We began with a 65-residue minibinder that laid two helices against its target, a bacterial HEPN domain-containing protein. Every structure here was predicted, and every change in binding came from a computational model's assessment of those structures, with nothing measured.

The target: MDNKDVAKEWFTIAEADLSSAEFLQNMQSMPTEIICYHCQQSAEKYLKGFLALNSEEIKRTHDLVTLSKECRKYDEDFETIEEDCLMLTDYGVNIRYPFPMDINESDMKVAIKSAHNIILKITS

The starting design: DAEDEGEFLSRQVHRKLAALRAAIAEGDDDGIADAAYQLRVYTKLYTRWLRKNGFSLAELPEALQ

Predicted structure:
């Protein structure tokens, strides 16, 4: 499987996370924590897909800032989404562990925007 | 959207300040270093947001003024 095929698999899974975040916004009791988690997961997988296109190995990390800095080695313009990565990276906690902070709608809206900015950079 | 960003950044500053205080109380040196770093970053981002949106730096927690 070449780099493009590996990246496509990452992007496919990442898109499923984004679709989940978008669908969950339609629930009557909107699950802000789960939506933010899926936003973080989508961004992580898109970043890993970009690295797969451009590198031999992907670090085993959930830290979006670290992943973004690796992406900058291949495209300096990733600097423009580094703050989006910072604002989203804390949501990478496993669902089975309750998130330690109360996530409100403003937090969620920032997470959604941050994820879209990261994804747009990678897919444009 | 600007109001959502400001609220998020304000909440992050308070969260990281609380995390720093907890790490100090526990004597957790790694936690102190991590919380202090994140507090500095979010204080910078929130200060930038305050200035961009015409708010006073008095909006920062008193401990950070």
């Amino acid at each position: 499987m070449d780099n493009k095929d590996v990246a496509k698999e990452w992007f496919t899974i990442a898109e499923a996370d984004l679709s989940s975040a978008e669908f969950l916004q339609n629930m009557q009791s909107m699950p802000t924590e789960i939506i933010c988690y899926h936003c973080q997961q989508s961004a992580e997988k898109y970043l890993k897909g970009f690295l797969a296109l451009n590198s031999e190995e992907i670090k085993r990390t959930h830290d979006l800032v670290t992943l973004s800095k690796e992406c900058r080695k291949y495209d300096e313009d990733f600097e423009t989404i580094e703050e989006d990565c910072l604002m989203l990276t804390d949501y990478g906690v496993n669902i089975r562990y309750p998130f330690p902070m109360d996530i409100n709608e403003s937090d969620m809206k920032v997470a959604i925007k941050s994820a879209h900015n990261i994804i747009l950079k990678i897919t444009s | 959207d600007a109001e959502d960003e400001g609220e998020f950044l304000s909440r992050q500053v308070h969260r990281k300040l609380a995390a720093l205080r907890a790490a100090i109380a526990e004597g957790d040196d790694d936690g102190i270093a991590d919380a202090a770093y994140q507090l500095r970053v979010y204080t910078k981002l929130y200060t930038r947001w305050l200035r961009k949106n015409g708010f006073s730096l008095a909006e920062l927690p008193e401990a950070l003024q």

On the binder's first helix, Asp4 and Glu7 met the target around Ser106, while Phe8 rested against target Met87, Asp107 and Val110. Binder Arg11 and Arg15 reached target Asp107 and the loop around Asp102, and binder Lys16 paired with target Asp90. On the second helix, Val41 and Tyr42 lay against target Leu86, while Leu45 and Arg48 met target Glu83.

## Step 1: D4A

With D4A, predicted affinity increased. On the binder's first helix, alanine kept the aspartate's contact with target Ser106 and Lys109 but gave up its hydrogen bond to Ser106. Binder Glu7 also lost its bond to that serine, while binder Asp1 gained a salt bridge to target Lys109. Perhaps removing one acid freed the lysine to pair with another. This became the working design.

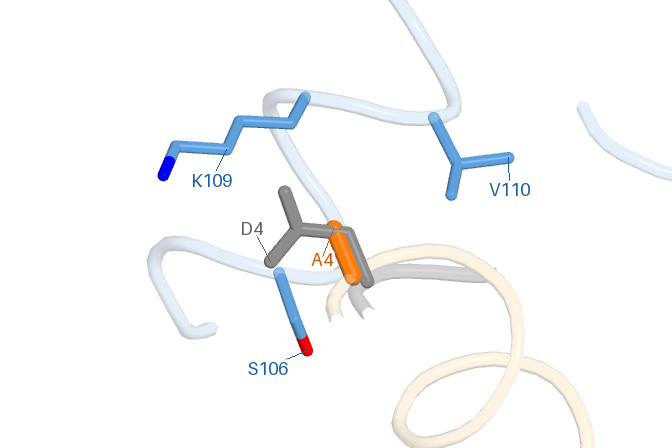
D4A beside target Ser106, Lys109 and Val110, with the old side chain gray, the new one orange and the target's residues blue. In every panel, a dashed line is a polar contact in that particular model; some don't hold up in repeat predictions, and the text doesn't count them.

## Step 2: D34N

D34N left predicted binding about the same. Neither the acid nor its neutral amide made lasting contact with the target from this spot on the second helix, so Asp34 stayed.

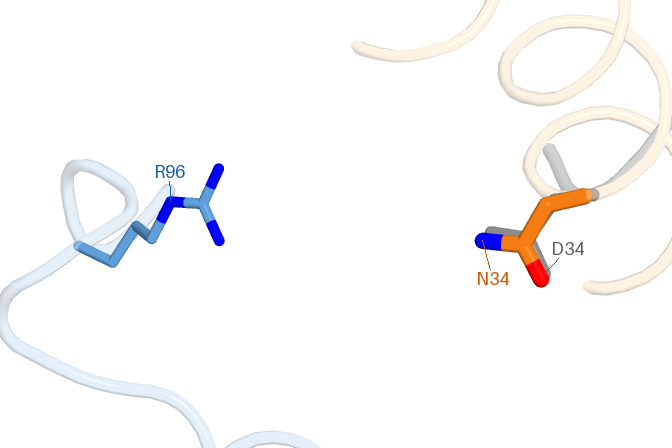
D34N, shown with target Arg96.

## Step 3: V41Q

V41Q came out ahead in the prediction and was carried forward. Valine on the second helix had leaned on target Leu86, and glutamine did likewise. A longer, polar side chain may suit this site, but the contacts alone did not explain the gain.

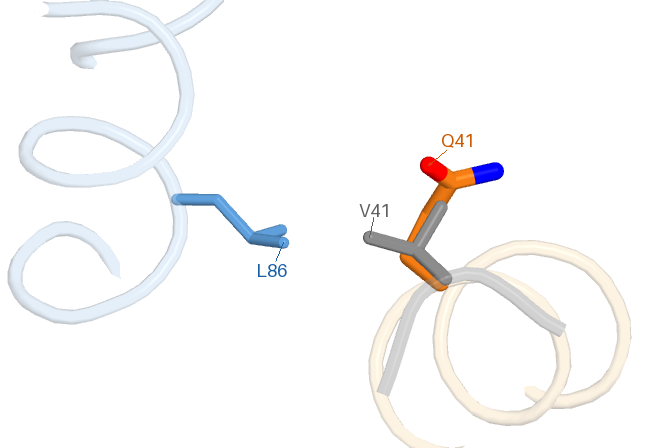
V41Q next to target Leu86.

## Step 4: R40K

The replacement R40K made no real difference to the prediction and was not kept. It exchanged one positive side chain for another on the second helix, and neither engaged the target steadily.

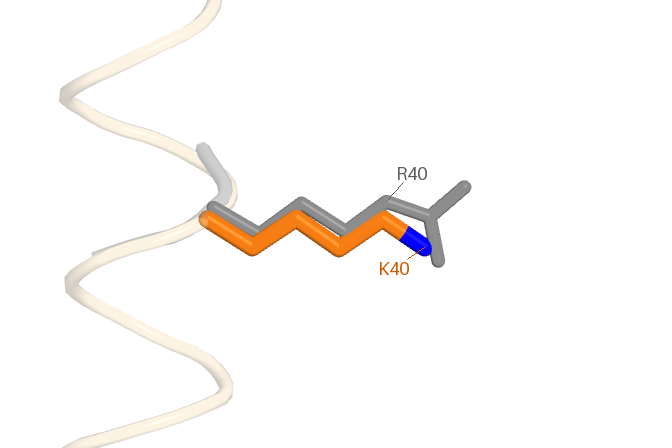
R40K, with no target residue near enough to draw.

## Step 5: F8W

F8W was predicted to impair binding. Phenylalanine on the first helix had nestled among target Met87, Asp107 and Val110. With tryptophan, the binder sat differently, and the new ring met target Ser20, Phe23 and Leu24 instead. We might infer that the original site could not accommodate the larger ring. Phe8 stayed.

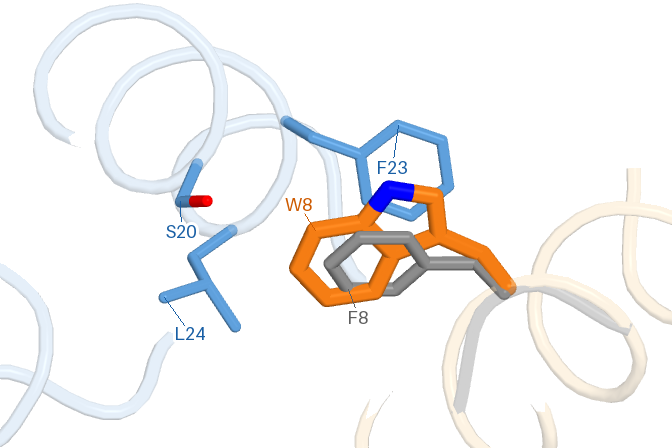
F8W with target Ser20, Phe23 and Leu24, the old binder overlaid on the new pose.

## Step 6: L45M

L45M was predicted to improve binding. Leucine on the second helix had touched target Glu83 and Met87 in the working design. Methionine kept only Glu83, but binder Gln38 now settled against target Leu86. The flexible, unbranched chain may have let the helix seat more comfortably, so it pays to look beyond the replaced residue. Met45 joined Ala4 and Gln41 in the working design.

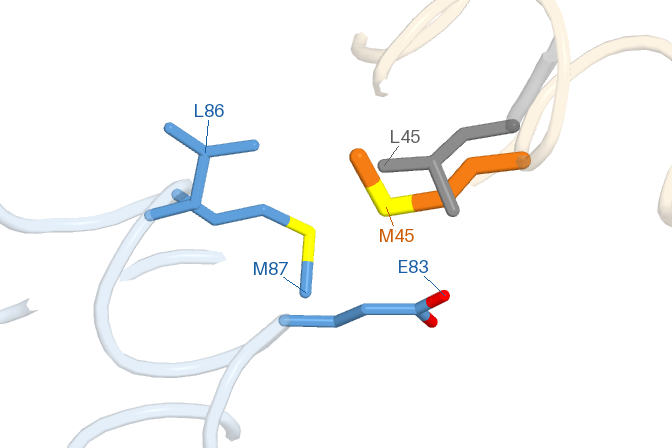
L45M among target Glu83, Leu86 and Met87.

## Step 7: Y42V

Predicted affinity decreased sharply with Y42V, and it was discarded. From the second helix, tyrosine had covered target Leu86 and Met87 and hydrogen-bonded to the Leu86 backbone. The valine variant could not be placed reliably on the target, so its contacts were uncertain. Valine lacks the ring's reach and the hydroxyl, and either loss could have mattered.

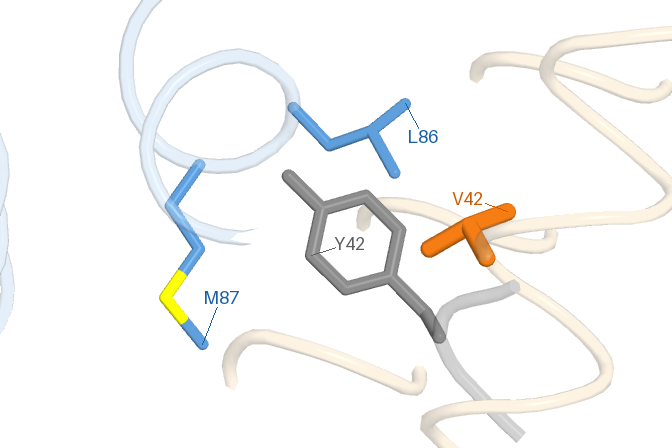
Y42V with target Leu86 and Met87.

## Step 8: F8N

The F8N variant was predicted to bind worse and was set aside. Asparagine still touched target Asp107 and Val110, even adding a hydrogen bond to Asp107, and binder Arg11 also pressed against that aspartate. But contact with target Met87 disappeared. A new polar bond apparently could not make up for the ring's broad nonpolar surface.

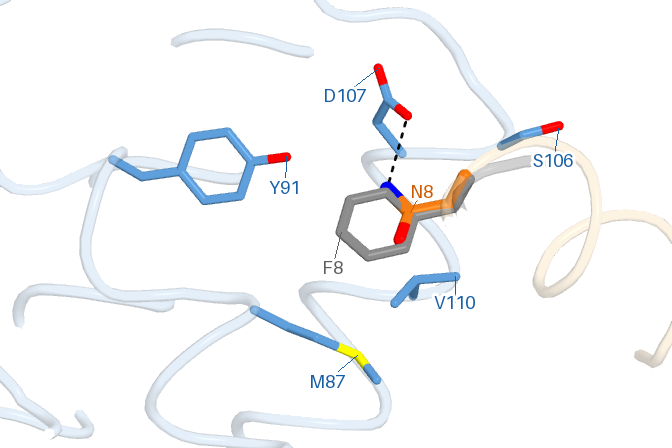
F8N amid target Met87, Tyr91, Ser106, Asp107 and Val110.

## Step 9: E7D

E7D came out about level with the working design. The shorter acid on the first helix still lay against target Ser106 and hydrogen-bonded to it and to Asn104, as glutamate did in the working design. Glu7 was retained.

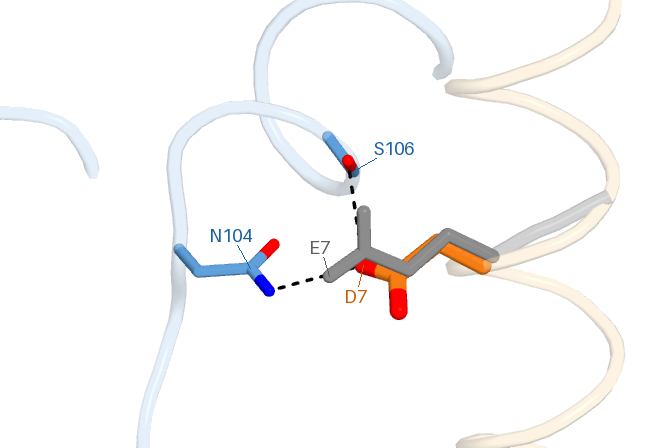
E7D beside target Asn104 and Ser106.

## Step 10: F8I

F8I came out far behind in the prediction and was dropped. Of the ring's target partners, isoleucine kept only Val110. Binder Asp1 lost target Lys109, and binder Ala4 left Ser106 and Lys109. Elsewhere, binder Arg15 gained a salt bridge to target Asp90 and binder Tyr37 met target Val65, but binder Asp34 approached the like-charged target Asp63. Hydrophobicity alone seemed insufficient: a branched chain may have failed to support the start of the helix as the flat ring had.

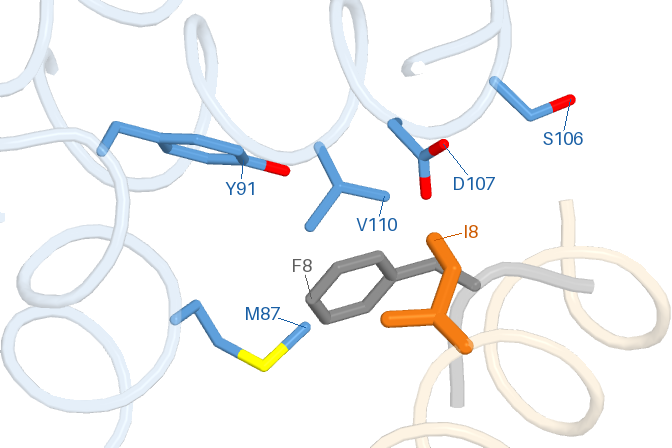
F8I with target Met87, Tyr91, Ser106, Asp107 and Val110.

## Step 11: Y37W

With Y37W, predicted affinity held roughly steady. Tyrosine on the second helix had only grazed target Val65 and Lys69, whereas tryptophan rested on target Leu86. Other binder residues already covered that leucine, which may be why the added contact brought no clear benefit. Tyr37 stayed.

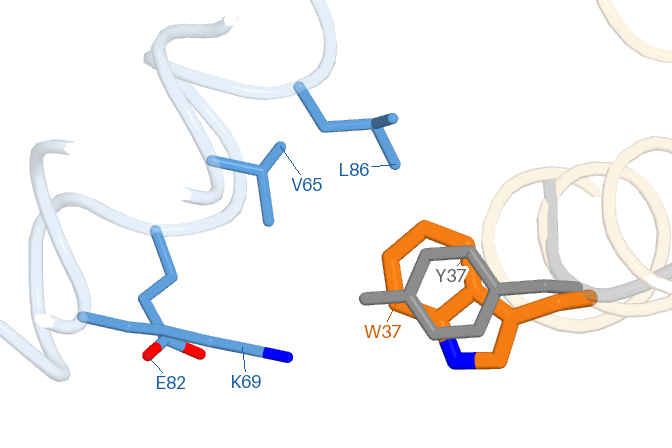
Y37W with target Val65, Lys69, Glu82 and Leu86.

## Step 12: A4L

A4L decreased predicted affinity, so alanine remained. Leucine touched the same target residues, Ser106 and Lys109, but the salt bridge from binder Asp1 to Lys109 was gone. That bridge had also been absent with aspartate at position 4, suggesting that a small side chain left room for it.

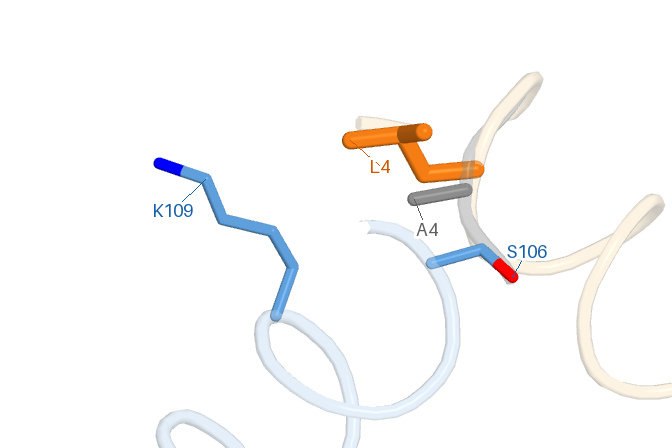
A4L against target Ser106 and Lys109.

## Step 13: R11H

R11H came out behind in the prediction and was not adopted. From the first helix, arginine had formed salt bridges with target Asp102 and Asp107, hydrogen-bonded to the Asp102 backbone and lain along Asn104. Histidine merely brushed Asn104 and Asp107, and binder Arg15 lost touch with target Met101. Shorter and mostly uncharged, histidine was probably a poor match for this acidic patch.

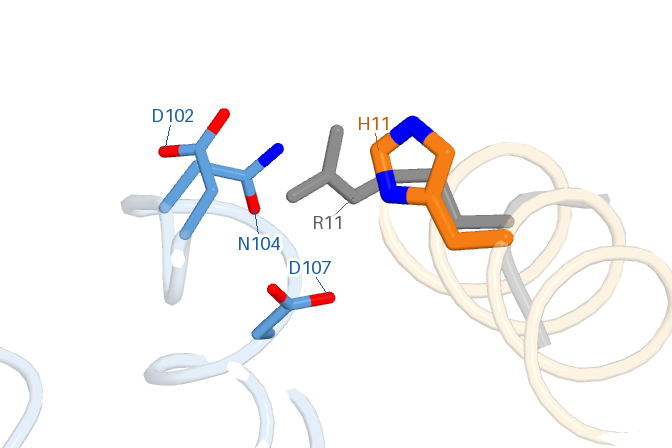
R11H near target Asp102, Asn104 and Asp107.

## Step 14: Q41W

Q41W was predicted to impair binding, and glutamine stayed. Tryptophan kept the contact with target Leu86 and added target Glu82 and Glu83. Why would touching more of the target hurt? Possibly the bulky ring screened those acids from water without offering a compensating charge.

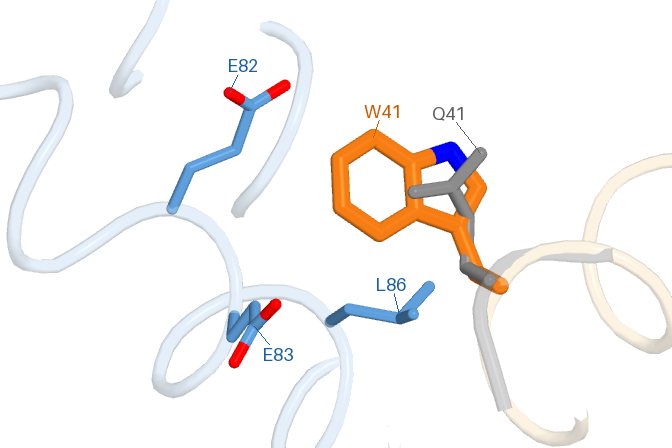
Q41W alongside target Glu82, Glu83 and Leu86.

## Step 15: E7S

Predicted binding was essentially unchanged by E7S, which was not kept. Serine lost glutamate's hydrogen bonds to target Asn104 and Ser106 and only skimmed the latter. Those bonds apparently contributed little, as can happen when water offers equally good partners.

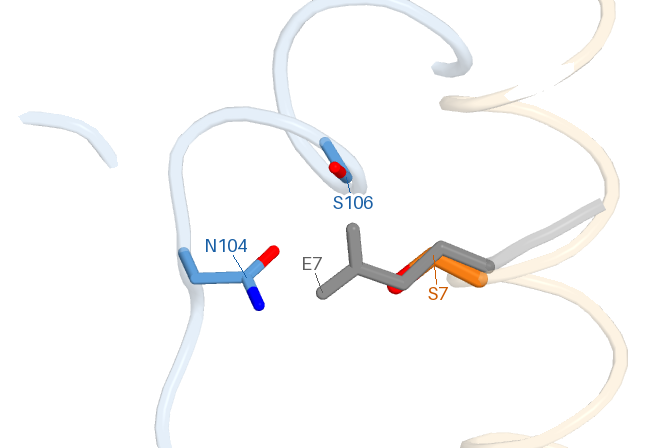
E7S with target Asn104 and Ser106.

## Step 16: Q41E

Q41E finished about even in the prediction. Glutamate, shaped much like glutamine, stayed against target Leu86. Its charge came close to that of target Glu83, while binder Met45 gained contact with target Met87. These effects may have cancelled, or both may have been small. The working design kept Gln41.

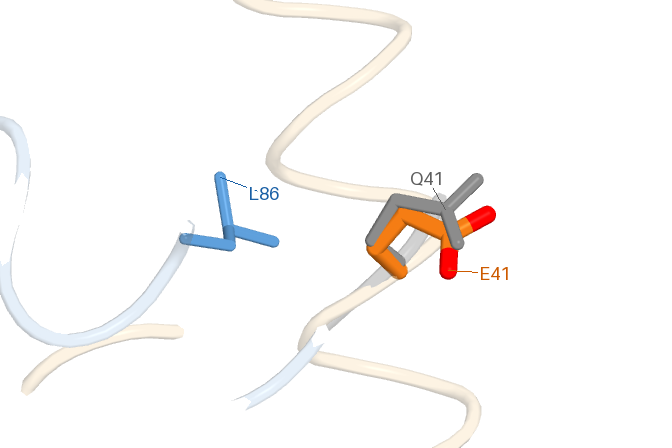
Q41E beside target Leu86.

## Step 17: R15K

With R15K, the design was predicted to bind worse. Arginine on the first helix had touched target Met101, hydrogen-bonded to the Asp102 backbone and paired with Asp107. Lysine carried the same charge yet held no stable contact, which pointed to a need for arginine's reach and its broad, hydrogen-bonding guanidinium group. Arg15 stayed.

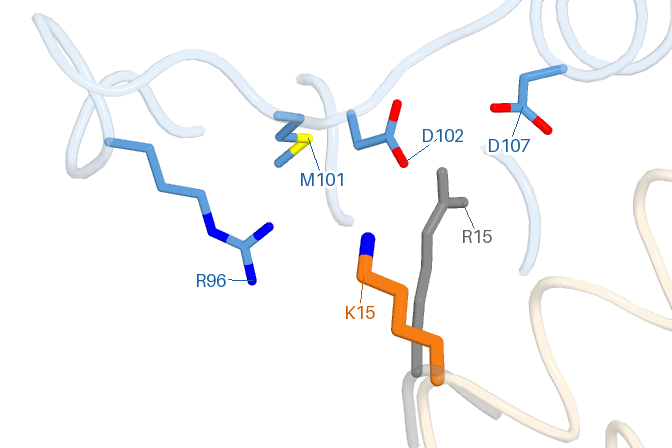
R15K with target Arg96, Met101, Asp102 and Asp107.

## Step 18: K52A

K52A had no appreciable effect on predicted affinity. Neither lysine nor alanine found a consistent target partner from this part of the second helix, and the lysine was left in place.

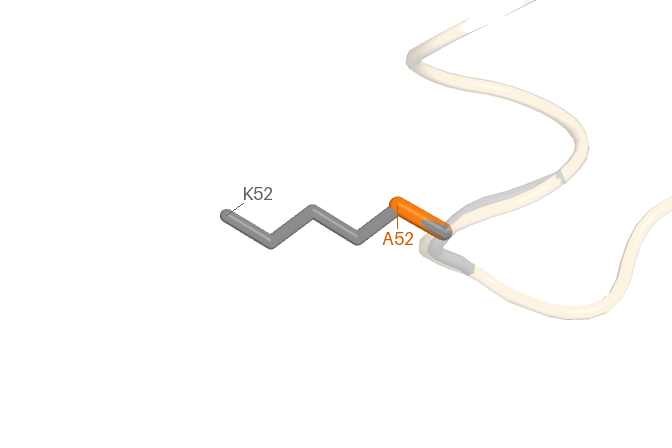
K52A, with no target residue close enough to show.

## Step 19: R11M

Predicted affinity decreased with R11M, and it was rejected. Methionine kept none of arginine's links to target Asp102, Asn104 and Asp107, and the binder adopted another pose. Together with the histidine result, this suggested that the site needed charge and hydrogen-bond donors as well as length.

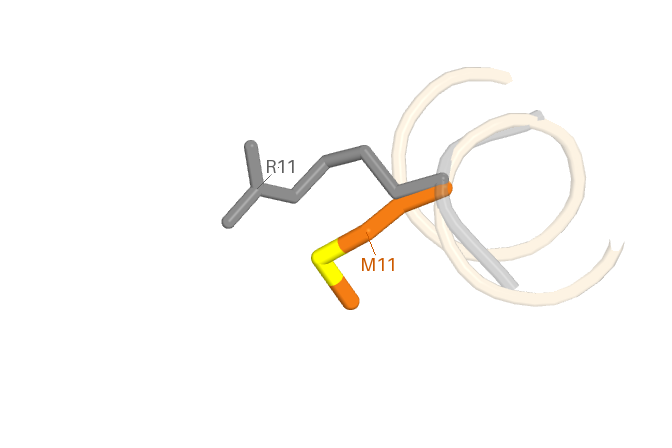
R11M, with the old binder overlaid on the new pose and no target residue near enough to draw.

## What the predictions favored

The best design in this ranked series carried D4A+V41Q+L45M. It came out far ahead of the start in the prediction, and its interface was modelled with confidence.

Its sequence: DAEAEGEFLSRQVHRKLAALRAAIAEGDDDGIADAAYQLRQYTKMYTRWLRKNGFSLAELPEALQ

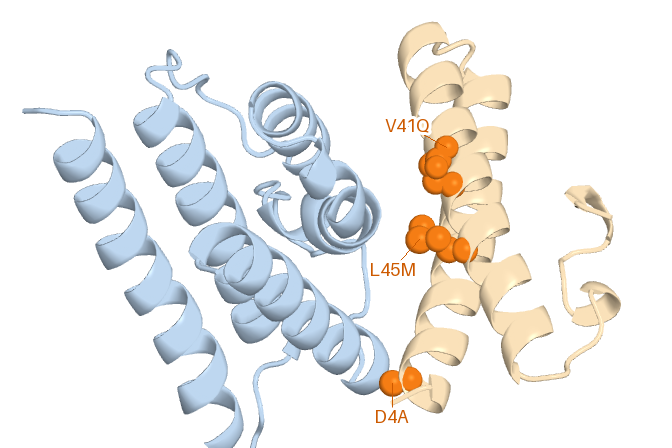
The whole final complex, with the target pale blue, the binder pale orange and side chains that differ from the start as orange spheres.

So what did this target want from a binder? The predictions favored aromatic anchors: Phe8 against target Met87, Asp107 and Val110, and Tyr42 against target Leu86 and Met87. They also favored arginines at binder positions 11 and 15, facing target Asp102 and Asp107. Around that core, they preferred a small alanine at position 4, glutamine or glutamate at 41, and a flexible methionine at 45. Binder positions 7, 34, 37, 40 and 52 tolerated the replacements tried, while the salt-bridging Asp1, Lys16 and Arg48 were never varied.

The predictions argued against bulk at binder positions 4 and 41, against trading either aromatic anchor for a short branched chain, and against a larger ring or a small amide at position 8. At the acidic patch, they favored keeping both arginines, with even lysine falling short at position 15.